Researcher: The surface this nanobody covers is mostly loop, taking in the N-terminus and a charged mid-chain stretch of a BrnT family toxin from Methanomicrobia.

The target is MIQISNKTFRYTKTARDQIALYSIDPYWLKERIKEEEWKRKGKTNEFQVSFIRRGAVYTIRVADYEDYILIISIHKTTSRKRIKEVRRGD

The starting binder is QVQLQESGGGLVQAGGSLRLSCAASGRTSDLAGMGWFRQAPGKEREFVTAITLGGGSTNYADSVKGRFTISRDNAKNTAYLQMNSLKPEDTAVYYCAGASYIRLGGGPRFDYWGQGTQVTVSS

The predicted pose of the binder on its target:
């Protein structure tokens, strides 16, 4: 079992702005992304995390460092096409 | 797909050391983690250790903590298992495993498996 829990979370300026833009509770966000599978995307330490909440798809880019997790960006959409993709595991 | 090839198995005396390697080839850009499992005759395959390839976070089964060390060399797409203070109970076929996904709160999903390499520890 790979154990990557117990790291602190940090946010880029972009991610902080997006949290404000979408009125996201950052404590909820942190706990929710811990529950999801992180798909490797980009650099070896970079991942994409996607889930649906209240009719919207959230897509979060994260990076895994030795001592912390960096939330790079957050995108939120109500696109029906995107909702279907996430439900299929795309 | 990702192919995994183990090497470094063999016969060693109790108290000795052995180093296993696992070379990944194919779509290695899909790999987020690598690990080792083992299976002794008549027993279920068990988790030994794993590492995240990016962040280098490790986890070990209690039975091997302090004796075994996992590492990786991302330039070579290779994971290593250094086994020290070997005991006869460590005798098993050791399998390399690869994961495309990781989780913070649970175990990874190991999607790729090597063919295994035999480690035999004599008294």
């Amino acid at each position: 079992m790979i154990q990557i829990s117990n790291k602190t979370f940090r946010y880029t300026k972009t991610a902080r702005d997006q949290i404000a833009l979408y009125s996201i509770d950052p404590y909820w966000l942190k706990e929710r992304i811990k529950e999801e599978e992180w798909k490797r995307k980009g650099k070896t330490n970079e991942f994409q995390v996607s889930f649906i909440r209240r009719g919207a798809v959230y897509t979060i880019r994260v990076a895994d460092y030795e001592d912390y997790i960096l939330i790079i960006s957050i995108h939120k959409t109500t696109s029906r096409k995107r909702i279907k993709e996430v439900r299929r595991g795309d | 797909q990702v192919q995994l090839q183990e090497s470094g198995g063999g016969l060693v005396q109790a108290g000795g050391s052995l180093r296993l390697s696992c070379a990944a080839s194919g779509r290695t850009s899909d790999l987020a983690g690598m690990g080792w499992f083992r299976q002794a005759p008549g027993k279920e395959r068990e988790f030994v250790t794993a590492i995240t390839l990016g962040g280098g976070s490790t986890n070990y089964a209690d039975s091997v903590k302090g004796r075994f060390t996992i590492s990786r060399d991302n330039a070579k797409n290779t994971a290593y298992l250094q086994m020290n203070s070997l005991k006869p109970e460590d005798t098993a076929v050791y399998y390399c495993a690869g994961a495309s996904y990781i989780r913070l709160g649970g175990g990874p999903r190991f999607d790729y498996w090597g063919q295994g390499t035999q480690v035999t520890v004599s008294s």

Modeller: Numbering runs sequentially along each chain, not by an antibody scheme. The complexes are models and every outcome is a prediction, so nothing here is measured.

Researcher: In the first round, do Ser57Thr and Arg109Met make the binder bind better?

Modeller: No, predicted binding is worse. Ser57 in CDR2 hydrogen-bonds to the target's Lys7, and Arg109 in CDR3 grazes its Glu37. The variant cannot be placed reliably, so the cause is unclear.

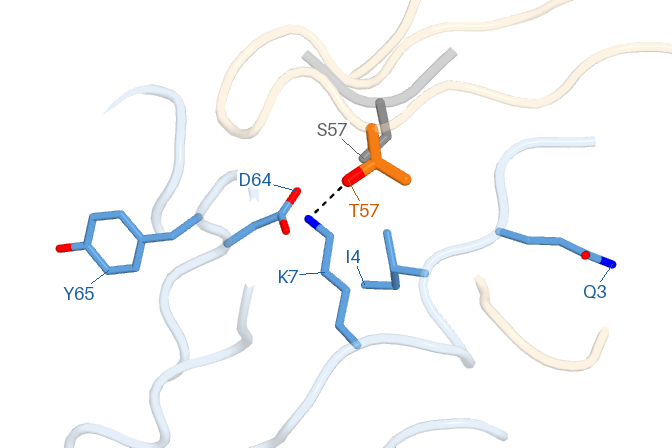
Ser57Thr near the target's Lys7 and Asp64, with the old side chain gray, the new one orange and target residues blue. These views use one predicted model apiece and draw its polar contacts as dashes; only those that persist from model to model count as bonds in the text.

Researcher: Would one anticipate weaker binding with Leu53Ala and Leu104Pro?

Modeller: No, one would anticipate much better binding, and this becomes the current lead. Leu53 only brushes the target's Thr44, whereas Ala53 rests against its Arg40. Pro104 keeps leucine's contacts with the target's Ile4, Lys34 and Trp38. CDR2 also gains hydrogen bonds, from Thr52 and Ser57 to the target's Asp64 and from the Gly56 backbone to its Lys7. Alanine may let CDR2 settle closer and proline may stiffen CDR3, but their effects cannot be separated.

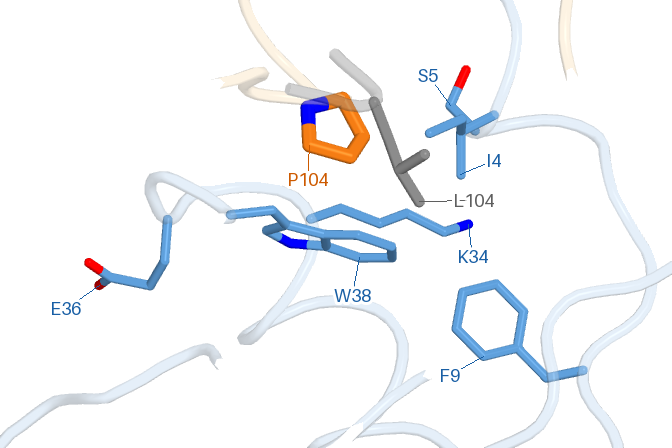
Leu104Pro beside the target's Ile4, Lys34 and Trp38.

Researcher: Suppose Ser57Asp and Thr58Ile are introduced. What happens?

Modeller: Binding would probably weaken greatly. Ser57 hydrogen-bonds to both Lys7 and Asp64 of the target. Aspartate forms a salt bridge with the lysine but puts negative charge beside Asp64, a likely penalty, and the binder's Thr52 loses its bond there. Ile58 gives up threonine's faint touch on the target's Gln3.

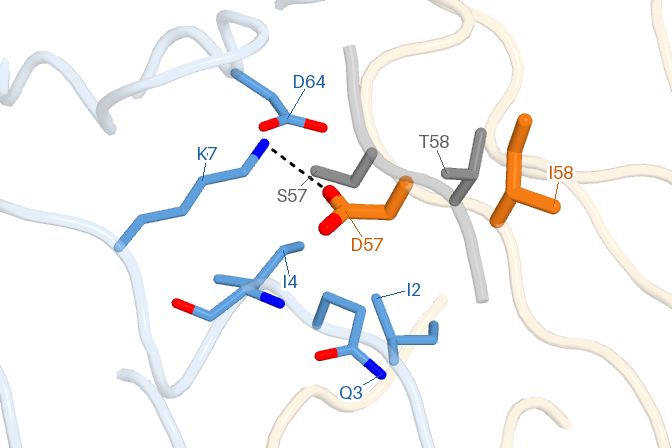
Ser57Asp and Thr58Ile near the target's Gln3, Lys7 and Asp64.

Researcher: Do Ser29Thr and Ile102Arg improve binding?

Modeller: No, predicted binding drops sharply, with no dependable pose. Ser29 in CDR1 hardly reaches the target's Arg40, while Ile102 in CDR3 lies against its Trp38 and Phe47. Placing a charge against those aromatic rings is the likelier problem.

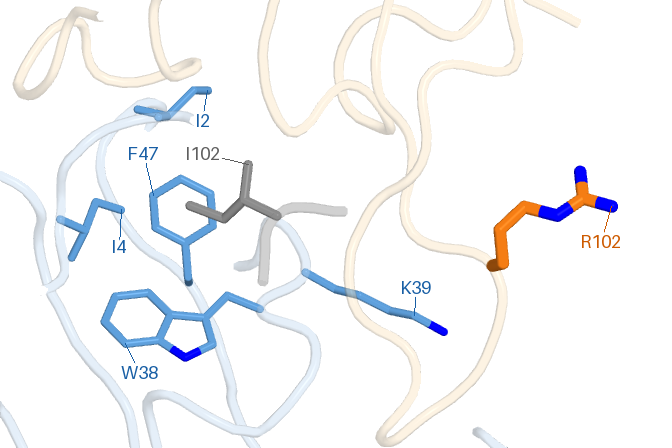
Ile102Arg, laid onto the earlier design's pose, near the target's Trp38 and Phe47.

Researcher: Should Tyr101Arg with Gly107Thr bind less well than the current lead?

Modeller: No, better binding is anticipated, and both are carried forward. Tyr101 simply leans on the target's Glu37. Arginine adds a salt bridge to it and a hydrogen bond to the target's Gly89 backbone, despite approaching its positive Lys39. The binder's Arg109 also pairs with Glu37. Gly107 skims the target's Met1 and Thr107 makes no lasting contact, so charge pairing is the more plausible explanation.

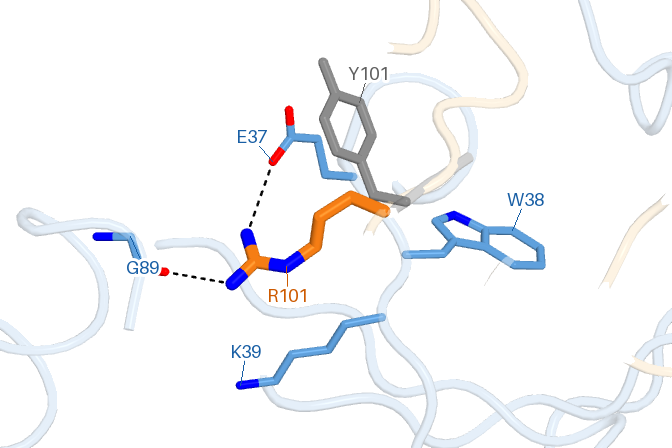
Tyr101Arg with the target's Glu37, Lys39 and Gly89.

Researcher: What if we introduce Leu31Tyr and Arg103Lys?

Modeller: Binding would probably weaken. Tyr31 keeps leucine's backbone hydrogen bond to the target's Arg40. Lys103 still lies against the target's Glu37 but lacks arginine's bond to its Glu35 backbone, suggesting that positive charge alone is not enough.

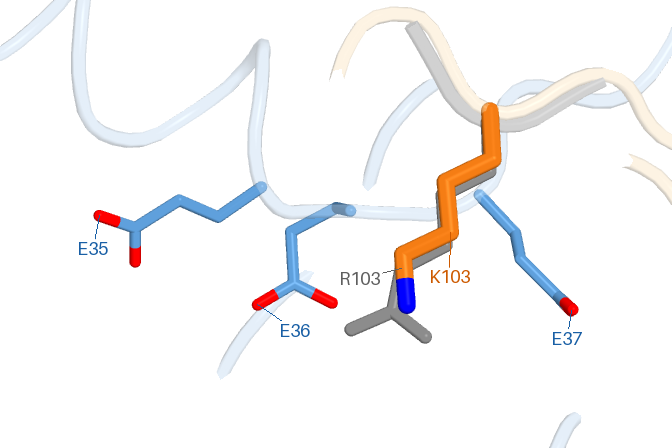
Arg103Lys beside the target's Glu35 and Glu37.

Researcher: Do Thr28Asp and Leu31Ile make it bind better?

Modeller: No, predicted binding stays about the same, so neither is kept. Asp28 turns a glancing contact with the target's Arg40 into a backbone hydrogen bond, without a salt bridge. Ile31 preserves leucine's bond to Arg40, which also uses the backbone.

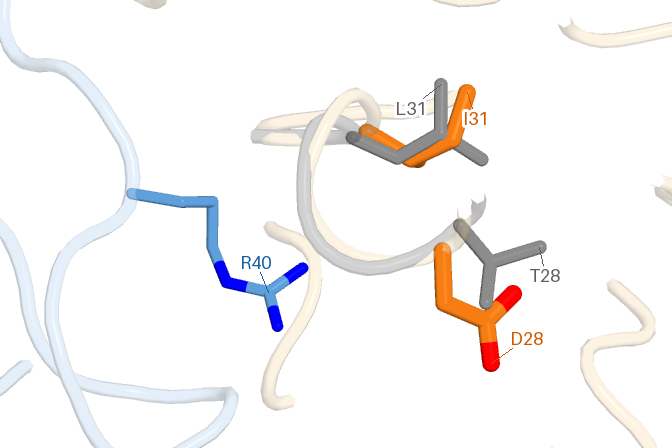
Thr28Asp and Leu31Ile near the target's Arg40.

Researcher: Would one anticipate weaker binding from Ser29Phe and Pro104Ser?

Modeller: Yes, far weaker, and the complex becomes uncertain. Ser29 is only at the fringe of the target's Arg40, but Pro104 nestles against its Ile4, Lys34 and Trp38. Serine may sacrifice packing and rigidity, though the bulky phenylalanine could also be responsible.

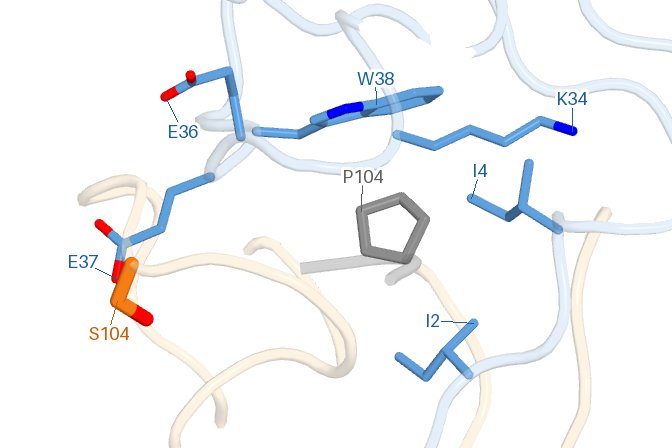
Pro104Ser, laid onto the earlier design's pose, near the target's Ile4, Lys34 and Trp38.

Researcher: Suppose Leu31Ile comes with Ala32Val. What then?

Modeller: Binding would probably fall steeply, and no trustworthy pose emerges. In the current lead, Leu31 bonds through its backbone to the target's Arg40 and Ala32 sits against the target's Phe47. Since Ile31 is tolerated alongside Asp28, I suspect valine is too large here.

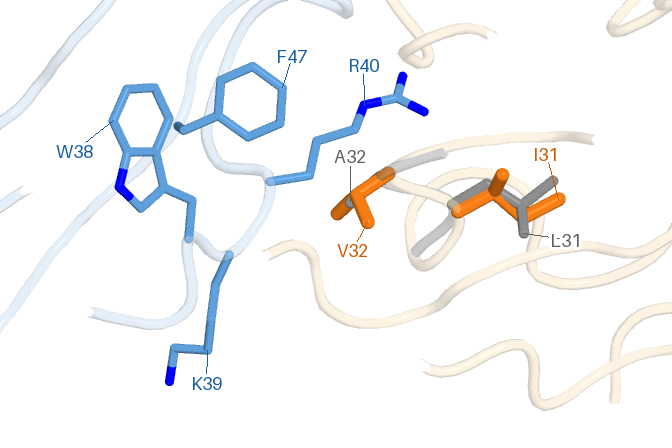
Ala32Val and Leu31Ile near the target's Arg40 and Phe47.

Researcher: Do Gly56Asp and Ser57Lys help binding?

Modeller: No, it is predicted to be much worse. Asp56 loses glycine's backbone bond to the target's Lys7. Lys57 abandons serine's bonds to Lys7 and Asp64, reaching the target's Gln3 backbone instead. The binder's Thr52 also lets go of Asp64, so this turn seems to need small residues.

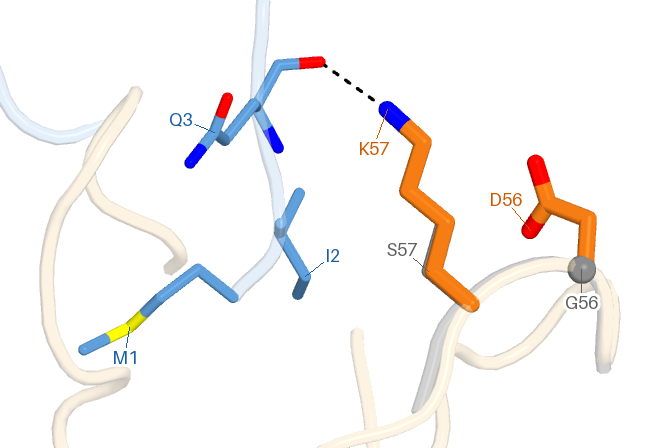
Ser57Lys and Gly56Asp, with the old binder laid onto the new pose, near the target's Met1, Ile2 and Gln3.

Researcher: Should Leu31Thr with Ala53Gly bind less well?

Modeller: Yes, much weaker binding is anticipated. Thr31 loses leucine's backbone bond to the target's Arg40, and Gly53 lacks the methyl group that rests on that arginine. The binder's Gly54 gains a backbone bond with the target's Thr44, apparently too little to compensate.

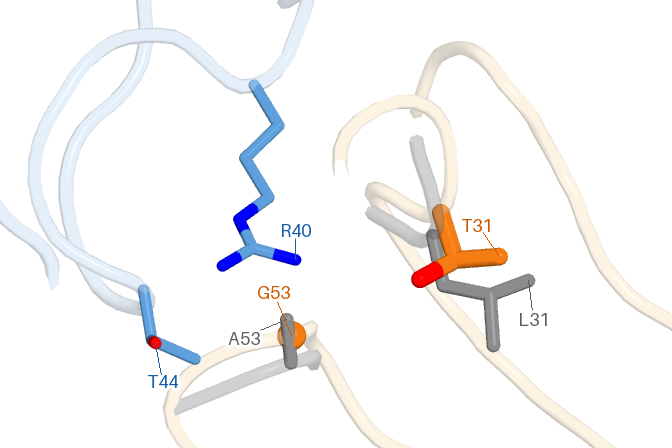
Ala53Gly and Leu31Thr near the target's Arg40 and Thr44.

Researcher: What would Gly54Tyr and Pro104Ala do?

Modeller: They would probably weaken binding. Where glycine skims the target's Thr44 and Asn45, tyrosine lies against both and reaches its Arg40 and Lys43. Ala104 keeps proline's neighbours and adds backbone bonds to the target's Ile4 and Ser5. However, the binder's Gly105 loses its backbone bond to the target's Lys34, and the binder's Arg72 nears the like-charged Arg40. Those costs may outweigh the extra contact.

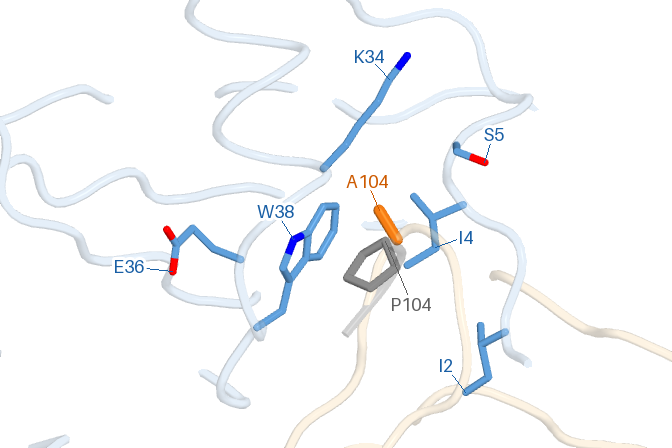
Pro104Ala among the target's Ile4, Ser5, Lys34 and Trp38.

Researcher: Do Asn59Ser and Ser100Asp make it bind better?

Modeller: No, predicted binding is about level, and the current lead stays. Ser59 keeps asparagine's hydrogen bond to the target's Met1 backbone while shifting its packing from Met1 to Ile2. Asp100, like serine, only skirts the target's Trp38 and Lys39.

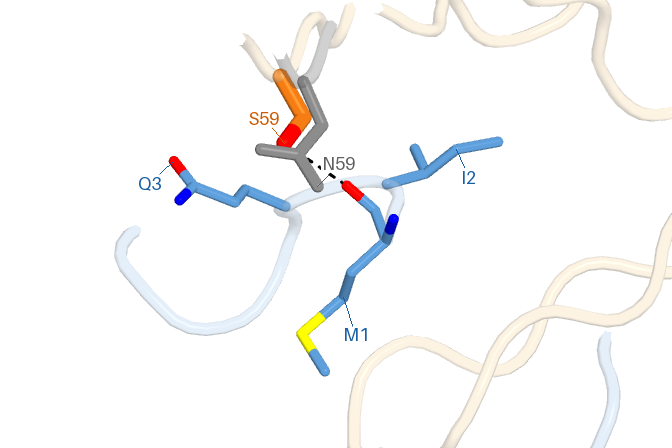
Asn59Ser beside the target's Met1 and Ile2.

Researcher: Would one anticipate weaker binding with Ala50Val and Asn59Ser?

Modeller: No, one would anticipate better binding, making this the current lead. Ser59 now bonds to the target's Gln3 backbone instead of Met1. Val50 touches the target's Ile2 less than alanine does, while the binder's Pro108 moves onto Ile2 and its Arg103 settles against the target's Glu35. Ser59 brings no gain alongside Asp100, so valine may help indirectly, alone or through this pairing.

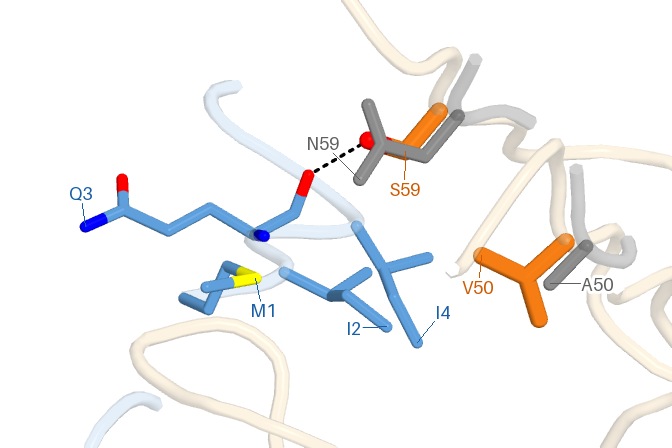
Asn59Ser and Ala50Val near the target's Met1, Ile2, Gln3 and Ile4.

Researcher: Suppose Ser29Trp and Leu31Asp are introduced. What happens?

Modeller: Binding would probably weaken greatly. Trp29 loses even serine's slight contact with the target's Arg40. Asp31 forms no salt bridge with that arginine and forfeits leucine's backbone bond. As with threonine, a small polar residue may support this loop poorly.

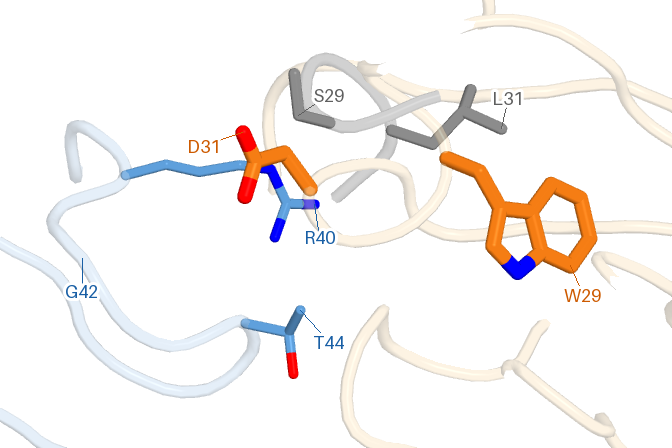
Leu31Asp and Ser29Trp, with the old binder laid onto the new pose, near the target's Arg40 and Thr44.

Researcher: Do Ala53Val and Ser57Ala improve binding?

Modeller: No, predicted binding is far worse. Val53 fits less closely against the target's Arg40 than alanine does. Ala57 has no hydroxyl to bond with the target's Lys7 and Asp64, and the binder's Gly56 loses Lys7 too. Either substitution could unseat CDR2.

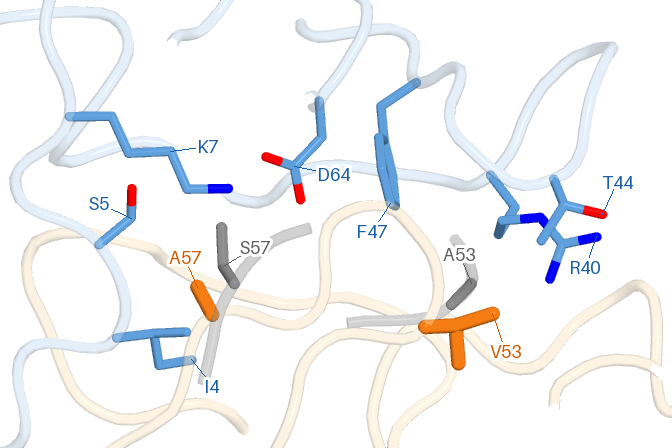
Ser57Ala and Ala53Val near the target's Lys7, Arg40 and Asp64.

Researcher: Should Ser59His with Pro104Asn bind less well?

Modeller: Yes, weaker binding is anticipated. His59 trades serine's bond to the target's Gln3 backbone for one to Met1. Asn104 bonds to the backbone of the target's Ile4 and Ser5 but loses proline's contact with its Trp38. As with Ala104, the binder's Gly105 releases the target's Lys34, hinting that proline holds CDR3 in shape.

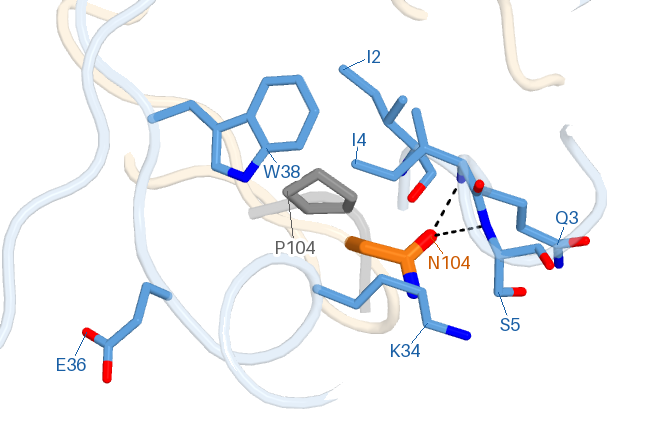
Pro104Asn among the target's Ile4, Ser5, Lys34 and Trp38.

Researcher: Which design is best overall?

Modeller: The one combining Ala50Val, Leu53Ala, Asn59Ser, Tyr101Arg, Leu104Pro and Gly107Thr. It has a confidently modelled interface and is predicted to bind far better than the start.

Its sequence is QVQLQESGGGLVQAGGSLRLSCAASGRTSDLAGMGWFRQAPGKEREFVTVITAGGGSTSYADSVKGRFTISRDNAKNTAYLQMNSLKPEDTAVYYCAGASRIRPGGTPRFDYWGQGTQVTVSS

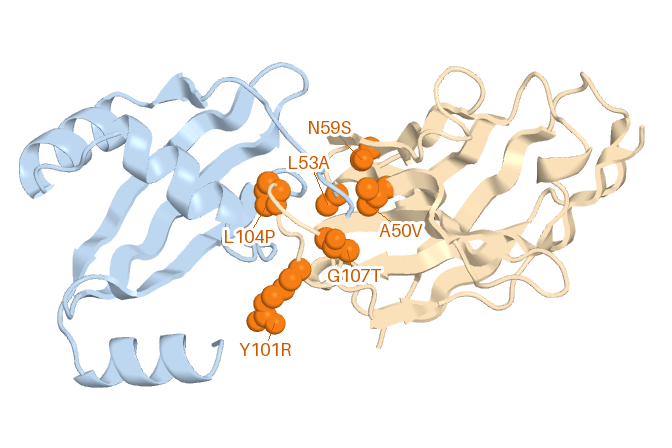
The final complex, with the target pale blue, the binder pale orange and side chains that differ from the start as orange spheres.

Researcher: What does this target want from a binder?

Modeller: With substitutions always paired, individual preferences are inferences. In CDR3, the predictions favor arginines at 101 and 103 along the target's Glu35 and Glu37, hydrophobic Ile102 against its Trp38 and Phase47-containing patch, and Pro104 against its Lys34 and Trp38. Thr107 and Pro108 cover the target's Ile2.

In CDR2 they favor small residues: Thr52, Gly56 and Ser57 hydrogen-bonding to the target's Lys7 and Asp64, Ala53 against its Arg40, and Ser59 paired with Val50. CDR1 does best with leucine or isoleucine at 31, whose backbone holds the target's Arg40, and alanine at 32 against the target's Phe47.

They argue against charge at 57 or 102, extra bulk at 29, 32 or 53, glycine at 53, small polar residues at 31, and giving up Pro104, even for additional hydrogen bonds.